User: What is the target, and where is its site?

Reply: It is a nucleotide pyrophosphohydrolase from Nitunavirus. The site is an acidic stretch of helices and loops, interspersed with aromatic side chains. Every structure and binding outcome here is computed, not measured.

User: The target sequence is MKKNLYEETGFSPDNKVVHISMTQEAALKELFEDYGGHVEEILKVIEANWDDWKDNEFDDYHSLTHLDQYTLTKIIMTGEYTARDNFEQAILDRIGDVKSRSTKEASLKEGIMTALYQVLNDYRRFKEEELNAKKRAAKFYPR

The starting minibinder is SITLKDLVQFFRRQLERVPEDNFHGLDALFRRAIKGLERYLAAEEAKHGGSPAFLFLRRRITELIDKFEEKYDAAPDGDKRDVFEEFLDALLAI

Folding the sequences together gives this model.
Amino acid sequence: MKKNLYEETGFSPDNKVVHISMTQEAALKELFEDYGGHVEEILKVIEANWDDWKDNEFDDYHSLTHLDQYTLTKIIMTGEYTARDNFEQAILDRIGDVKSRSTKEASLKEGIMTALYQVLNDYRRFKEEELNAKKRAAKFYPR
Amino acid sequence: SITLKDLVQFFRRQLERVPEDNFHGLDALFRRAIKGLERYLAAEEAKHGGSPAFLFLRRRITELIDKFEEKYDAAPDGDKRDVFEEFLDALLAI
Repeated sequence: MKKNLYEETGFSPDNKVVHISMTQEAALKELFEDYGGHVEEILKVIEANWDDWKDNEFDDYHSLTHLDQYTLTKIIMTGEYTARDNFEQAILDRIGDVKSRSTKEASLKEGIMTALYQVLNDYRRFKEEELNAKKRAAKFYPR
Repeated sequence: SITLKDLVQFFRRQLERVPEDNFHGLDALFRRAIKGLERYLAAEEAKHGGSPAFLFLRRRITELIDKFEEKYDAAPDGDKRDVFEEFLDALLAI
């Protein structure tokens, strides 16, 4: 319920939530899965292999090197980040633009804001359901 | 742009950093090596699509992937590193 407005902004009161792309989130989740969530091992792997991941555009972890290594380390240690795709960011940008408008028609502004928040919440719910369906189907995949 | 040799050397260096008793790290790297090769082939296809040289390369790499996935999965844990090293050597021999 109230999660839909406040989850988005990543709320601890101290607030500087790092935003990552969905490609980076997928790589981050794969990194955790590959190493069983063992944070200490993950940090060692990052430090040892960073240059190879950066130089190898075909590595699954390559997109993580578009963050600086300090930022990735912080995410690993705190678990705090927000993943936004381009569509979600565009909705958020539009909301910001509408909020900042001075307009003679306050009810029109209010209606636009309501519709944008509905679209945003519907999109987030859709993405959450898609993720939950994958989690129910997903498991360690031996080959 | 990176070459097949570069790609193999990136994974070989990472393999050298996997401790001998870290089988989950080894499994993860083997999987990533295969996905990296598939991405490499997709990029080469975009550049060279249908050329005889590309079709030969794709066939050779695909044959090695199929062979070594089977060999890796069948190997006891203590032999898997050697299988992985053999795979990388075979790729360099193309």

How do they meet?

Reply: Binder helix 1 faces target N49, D52 and N56. Helix 2 offers basic side chains to target E30, D34, D59 and D60, and both helices flank target F58. Mutations always refer to the binder, and their contact partners to the target. The best design so far is the incumbent.

User: Does H24→R, Y40→F, D73→N gain or lose affinity? In helix 2, H24 touches Y35 and hydrogen-bonds to E41, while Y40 meets F58. D73, in helix 3, has no steady contact.

Reply: It gains predicted affinity and becomes the incumbent. R24 gives up E41 but lies along target D34, Y35 and G36; F40 keeps F58, and N73 stays clear. Added net positive charge may suit this acidic surface, though no mutation is isolated.

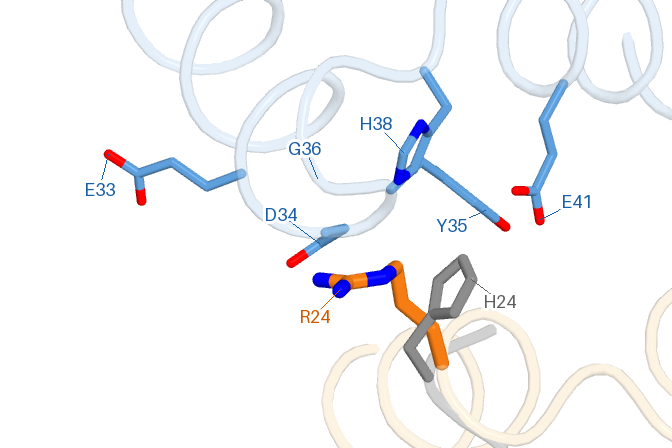
H24→R near target D34, Y35 and E41, with the old side chain gray, the new orange and target residues blue. These views use one predicted model apiece and draw its polar contacts as dashes; the description keeps to bonds found in a majority of the models.

User: What is the impact of R31→Q, R32→Q, G36→R, all in helix 2? R31 salt-bridges E30 and D34, R32 salt-bridges D59 and touches D60 and Y61, and binder G36 grazes F58.

Reply: Strongly negative, most likely. No reliable complex is predicted, perhaps because neutral glutamines cannot form those salt bridges.

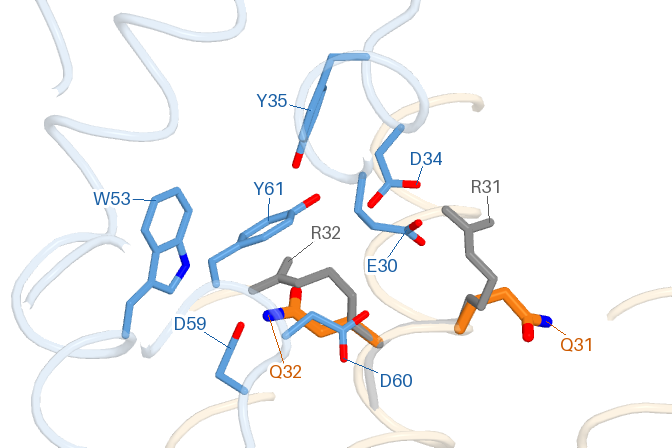
R31→Q and R32→Q on the earlier pose, near target E30, D34 and D59.

User: Does A28→R, R32→K, A43→L bind more tightly than the incumbent? Along helix 2, A28 touches D34, R32 pairs with D59, and A43 meets F58.

Reply: No, predicted binding is far weaker, with no dependable pose. Lysine keeps the charge but may not replace arginine's broad hydrogen-bonding tip, or the alanine replacements may crowd the interface.

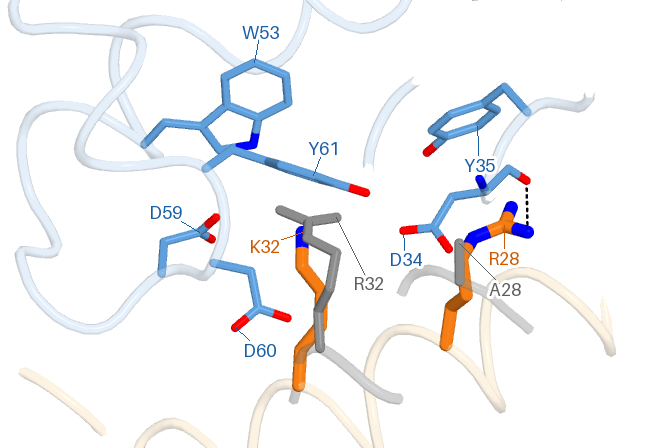
R32→K and A28→R near target D34 and D59.

User: Does Q14→D, G25→S, F40→I gain or lose? Helix 1's Q14 hydrogen-bonds to W53 and D59; helix 2's G25 brushes Y35, and F40 meets F58.

Reply: It loses heavily in the prediction, and its placement is uncertain. Aspartate plausibly repels nearby target D52 and D59.

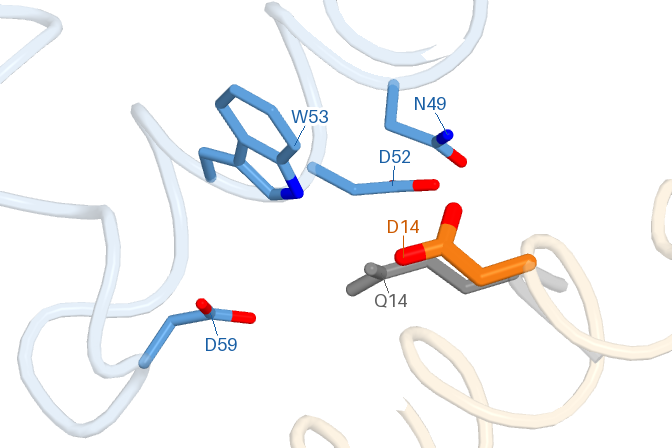
Q14→D on the earlier pose, near target D52, W53 and D59.

User: How about R17→N, R32→I, A43→L? Helix 1's R17 salt-bridges D52 and hydrogen-bonds to N49; R32 pairs with D59, and A43 touches F58.

Reply: Very negative, most likely. No convincing pose emerges, possibly because each helix loses a salt bridge.

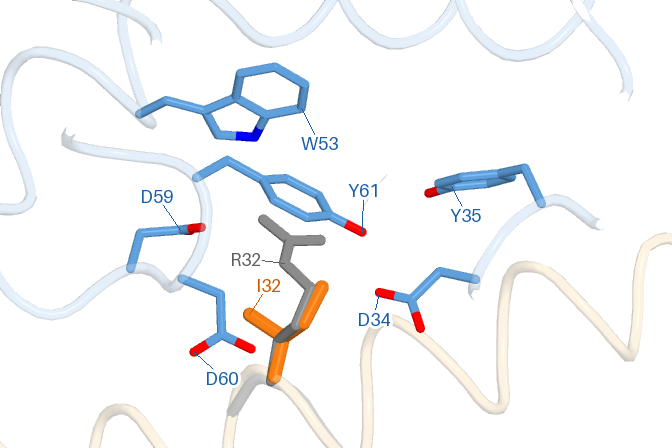
R32→I on the earlier pose, near target D59, D60 and Y61.

User: Is F11→H, G25→N, A43→L tighter? Helix 1's F11 grazes N56 and D59, G25 brushes Y35, and A43 touches F58.

Reply: No, modelled binding is weaker. H11 grazes only N56, N25 rests against Y35, and L43 keeps F58. Binder Q14 loses its hydrogen bond to D59, which may explain the decline.

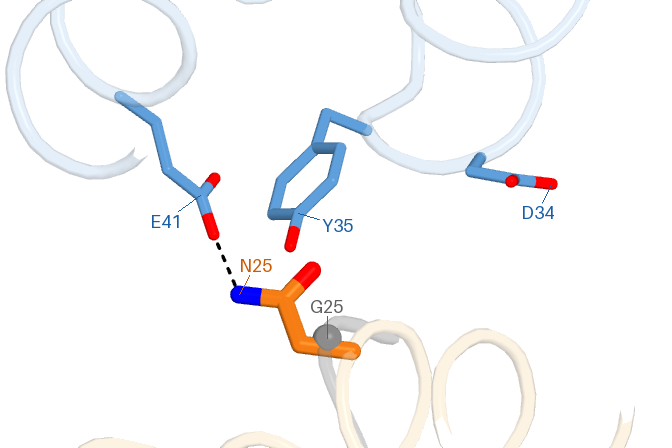
G25→N near target Y35.

User: Does I2→M, F11→M, R32→Q gain or lose? I2, in the opening loop, touches N56, E57 and F58; F11 grazes N56 and D59; R32 salt-bridges D59.

Reply: It loses much predicted affinity and lacks a reliable pose. The methionines remain hydrophobic, so R32's missing salt bridge is the likelier cause.

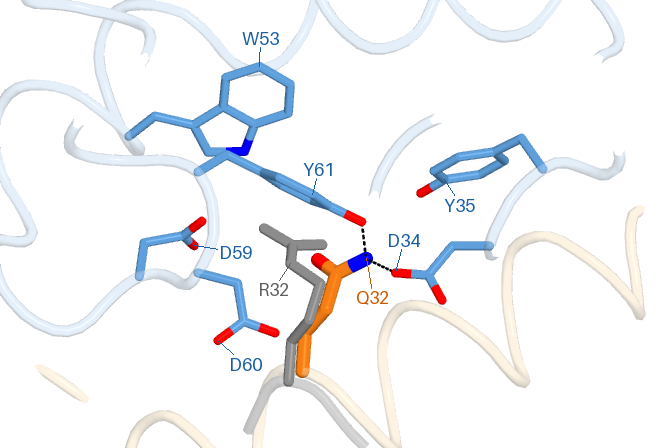
R32→Q near target D59, D60 and Y61.

User: What is the effect of I2→Y, R17→Y, R24→T? I2 lies against N56 through F58, R17 pairs with D52, and R24 spans D34 through target G36.

Reply: Sharply negative, most likely, with no trustworthy complex. Removing two arginines probably lessens attraction to the acidic site.

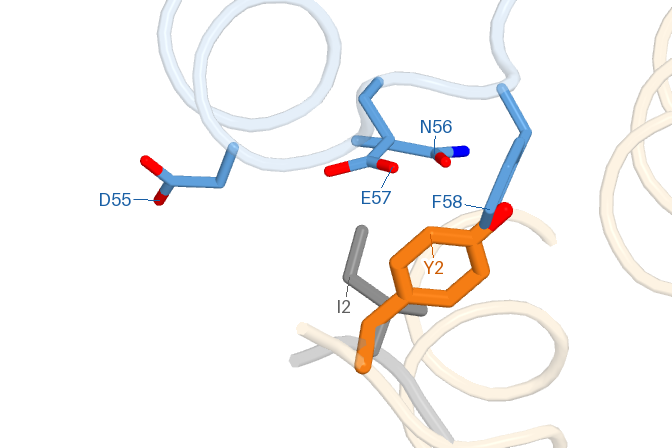
I2→Y on the earlier pose, near target N56, E57 and F58.

User: Does A28→M, R39→I, F40→L bind more tightly? A28 touches D34 and F40 touches F58. Helix 2's R39 salt-bridges D60 and contacts F58, including a backbone hydrogen bond.

Reply: No, computed binding is far weaker and the pose unresolved. Isoleucine cannot make R39's polar contacts, and leucine may cover F58 less well.

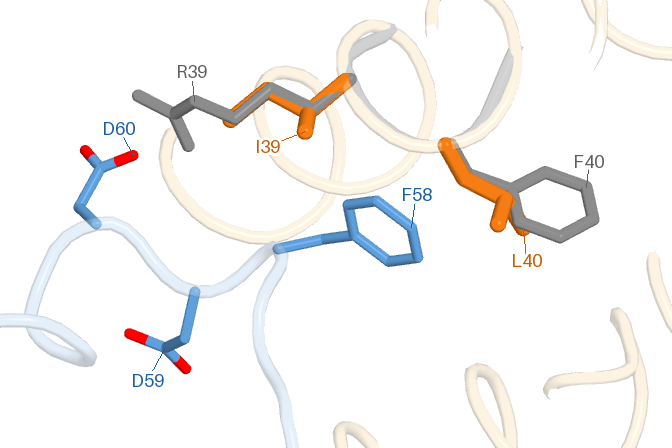
R39→I and F40→L on the earlier pose, near target F58 and D60.

User: Does I2→S, N22→R, R24→Y gain or lose? I2 touches N56 through F58, loop residue N22 hydrogen-bonds to E41, and R24 spans D34 through target G36.

Reply: It loses greatly in predicted affinity. S2 disengages, R22 only skims E41, and Y24 retains just Y35. Binder Q14 also trades its D59 hydrogen bond for one to N49. Both ends of the interface seem to loosen.

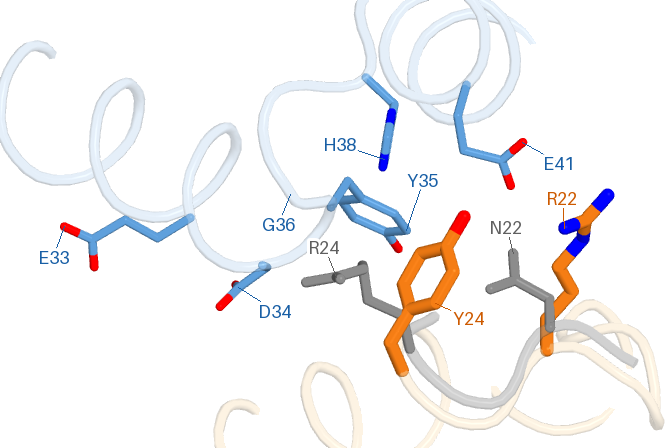
R24→Y and N22→R near target Y35 and E41.

User: How would you describe Q14→V, R32→F, A43→I? Q14 hydrogen-bonds to W53 and D59, R32 salt-bridges D59, and A43 meets F58.

Reply: Strongly negative, most likely; no credible pose appears. Hydrophobic replacements would deprive target D59 of both polar partners.

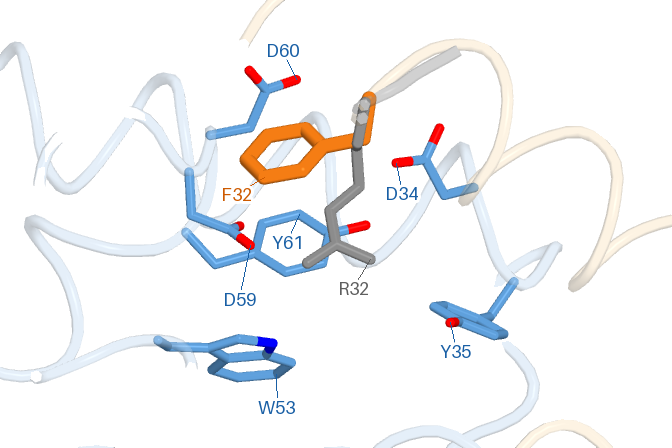
R32→F on the earlier pose, near target D59 and Y61.

User: Is F10→S, D27→K, R31→K tighter? Helix 1's F10 lies against D52, D55 and N56. Helix 2's D27 has no steady contact, and R31 salt-bridges E30 and D34.

Reply: Yes, it is predicted to bind more tightly and becomes the incumbent. S10 hydrogen-bonds to N56, K31 keeps both bridges, and K27 makes no steady contact. Binder I2 gains a backbone hydrogen bond to E57, while R39 loses its own to F58. Serine may suit this polar patch, and K27 may attract the target from a distance.

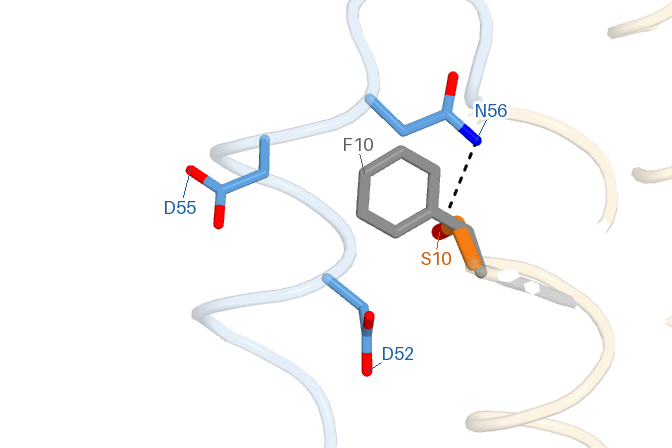
F10→S near target D52, D55 and N56.

User: Does I2→T, Q14→E, R17→N gain or lose? I2 touches N56 and F58 and bonds through its backbone to E57. Q14 hydrogen-bonds to W53 and D59, and R17 salt-bridges D52.

Reply: It loses substantial predicted affinity. T2 keeps only F58. E14 still bonds to W53 but puts negative charge beside D59, and N17 hydrogen-bonds to A48's backbone and N49 without bridging D52. Poorer charge matching probably contributes.

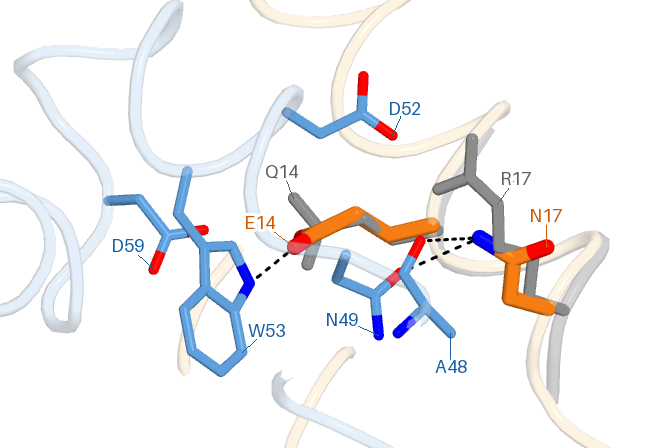
Q14→E and R17→N near target N49, D52 and D59.

User: What is the impact of L7→Y, S10→Y, F40→M? Helix 1's L7 and helix 2's F40 flank F58, and S10 hydrogen-bonds to N56.

Reply: Very negative, most likely. Y7 keeps F58, and Y10 touches more of the target, hydrogen-bonding to D59. However, M40 leaves F58, and binder I2 loses N56 and E57. The bulky tyrosines may disturb the fit around this loop.

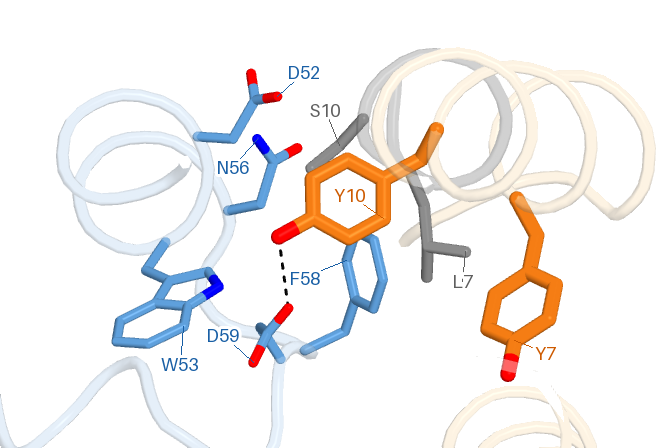
S10→Y and L7→Y near target N56, F58 and D59.

User: Does L7→F, K31→M, R32→E bind more tightly? L7 touches F58, K31 salt-bridges E30 and D34, and R32 pairs with D59.

Reply: No, predicted binding is much weaker, without a settled pose. Methionine cannot form K31's bridges, and E32 would likely repel D59 and D60.

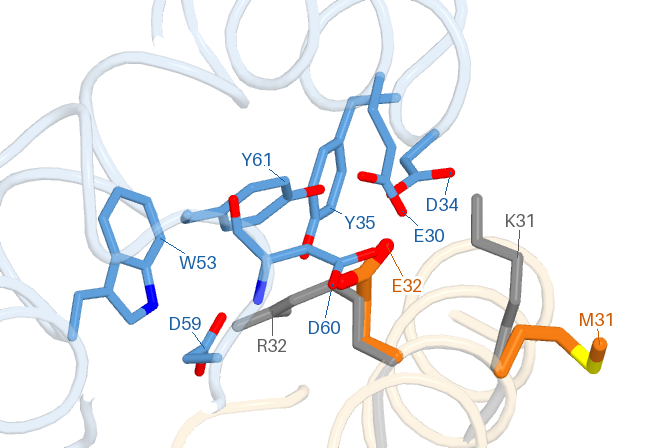
R32→E and K31→M on the earlier pose, near target E30, D34 and D59.

User: Does F11→M, R24→N, R32→E gain or lose? F11 touches D59, R24 now hydrogen-bonds to H38 and Y35's backbone, and R32 salt-bridges D59.

Reply: It loses badly in the model, with no reliable placement. Charge reversal is again a suspect, and asparagine may lack R24's reach.

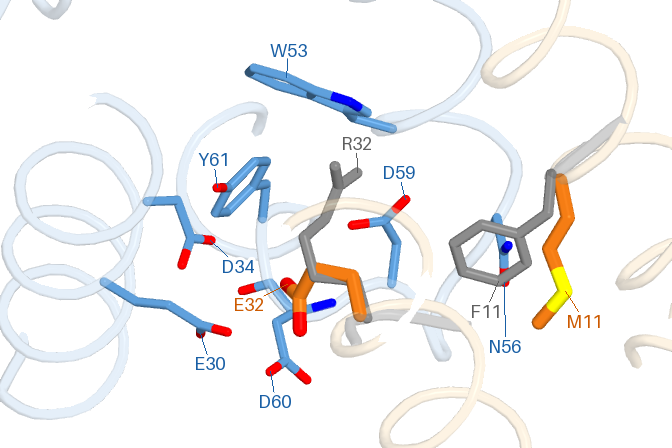
R32→E and F11→M on the earlier pose, near target N56, D59 and D60.

User: How would you describe G25→A, A33→L, I94→V? G25 brushes Y35, while helix 2's A33 and the terminal I94 lack steady contacts.

Reply: Negligible in effect, most likely, so the incumbent stays. A25 settles against Y35, while L33 and V94 remain clear. Small gains and losses elsewhere may cancel.

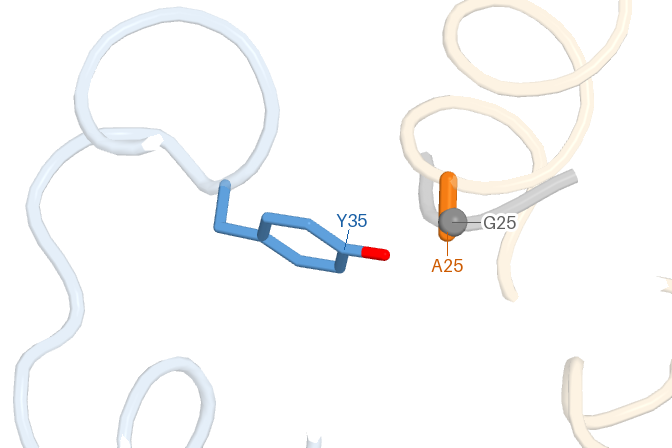
G25→A near target Y35.

User: Is E20→K, G36→A, R60→Q tighter? Binder G36 grazes F58; loop residue E20 and helix 3's R60 have no steady contact.

Reply: No, predicted binding is essentially unchanged, and the incumbent stays. A36 rests on F58, while K20 and Q60 stay clear. Binder R39 regains its bond to F58's backbone but S10 loses N56, perhaps an even trade.

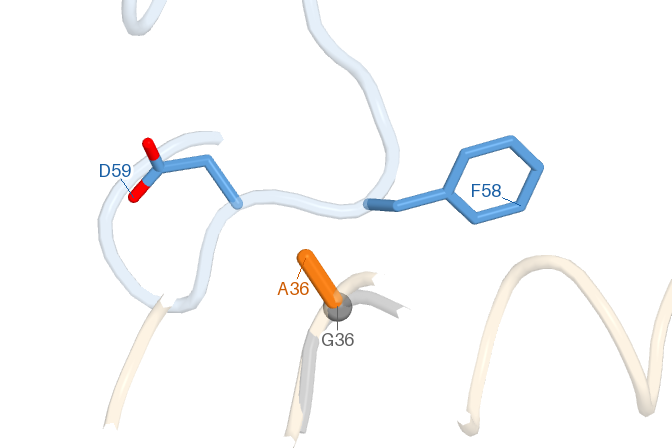
G36→A near target F58 and D59.

User: Does R24→E, G25→M, G36→L gain or lose? R24 touches D34 and bonds to Y35 and H38; the glycines skim Y35 and F58, respectively.

Reply: It loses much predicted affinity, leaving no dependable pose. Glutamate may repel D34, and large side chains may not fit where the glycines sit.

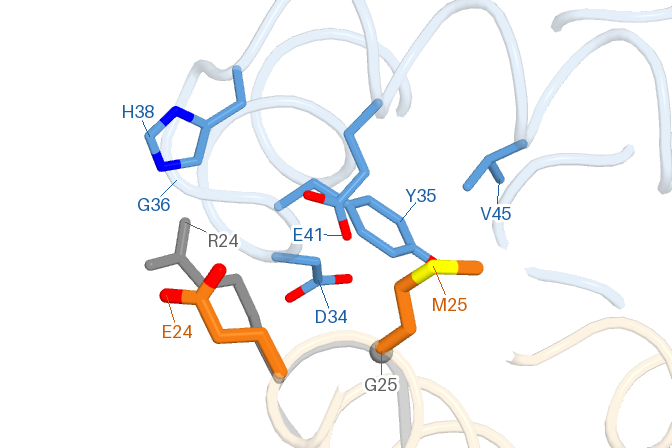
R24→E and G25→M near target D34, Y35 and H38.

User: Which design is best overall?

Reply: The one carrying H24→R, Y40→F, D73→N, F10→S, D27→K and R31→K. It is predicted to bind far better than the start, with a confidently modelled interface.

Its sequence is SITLKDLVQSFRRQLERVPEDNFRGLKALFKRAIKGLERFLAAEEAKHGGSPAFLFLRRRITELIDKFEEKYNAAPDGDKRDVFEEFLDALLAI

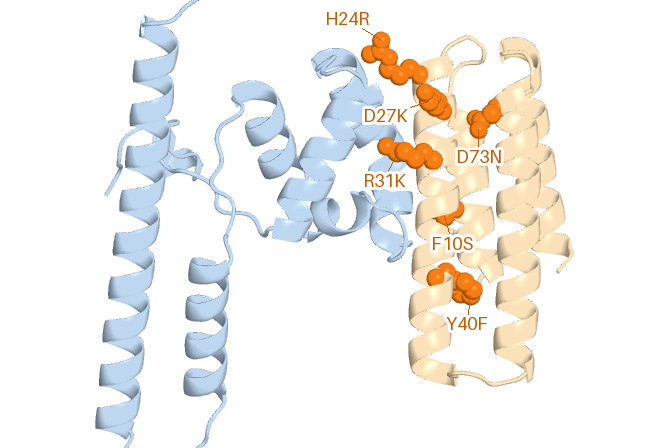
The final complex, with the target pale blue, the binder pale orange and side chains changed from the start as orange spheres.

User: What does this target want from a binder?

Reply: The predictions favor positive side chains facing its acids: binder R13 and R17 at target D52, K31 at E30 and D34, R32 at D59, and K35 and R39 at D60. Every variant replacing R32, even with lysine, fares far worse, although other mutations always accompany it.

They also favor binder R24 along target Y35 and H38, a neutral Q14 bonding to W53 and D59, and a small polar S10 at N56. Binder I2, L7, F40 and A43 supply hydrophobic cover for target F58.

Avoid acids at binder positions 14, 24 and 32, losing salt bridges, and bulky additions around target F58. Alanine appears tolerated at binder positions 25 and 36. Since mutations come in groups, each positional preference remains an inference.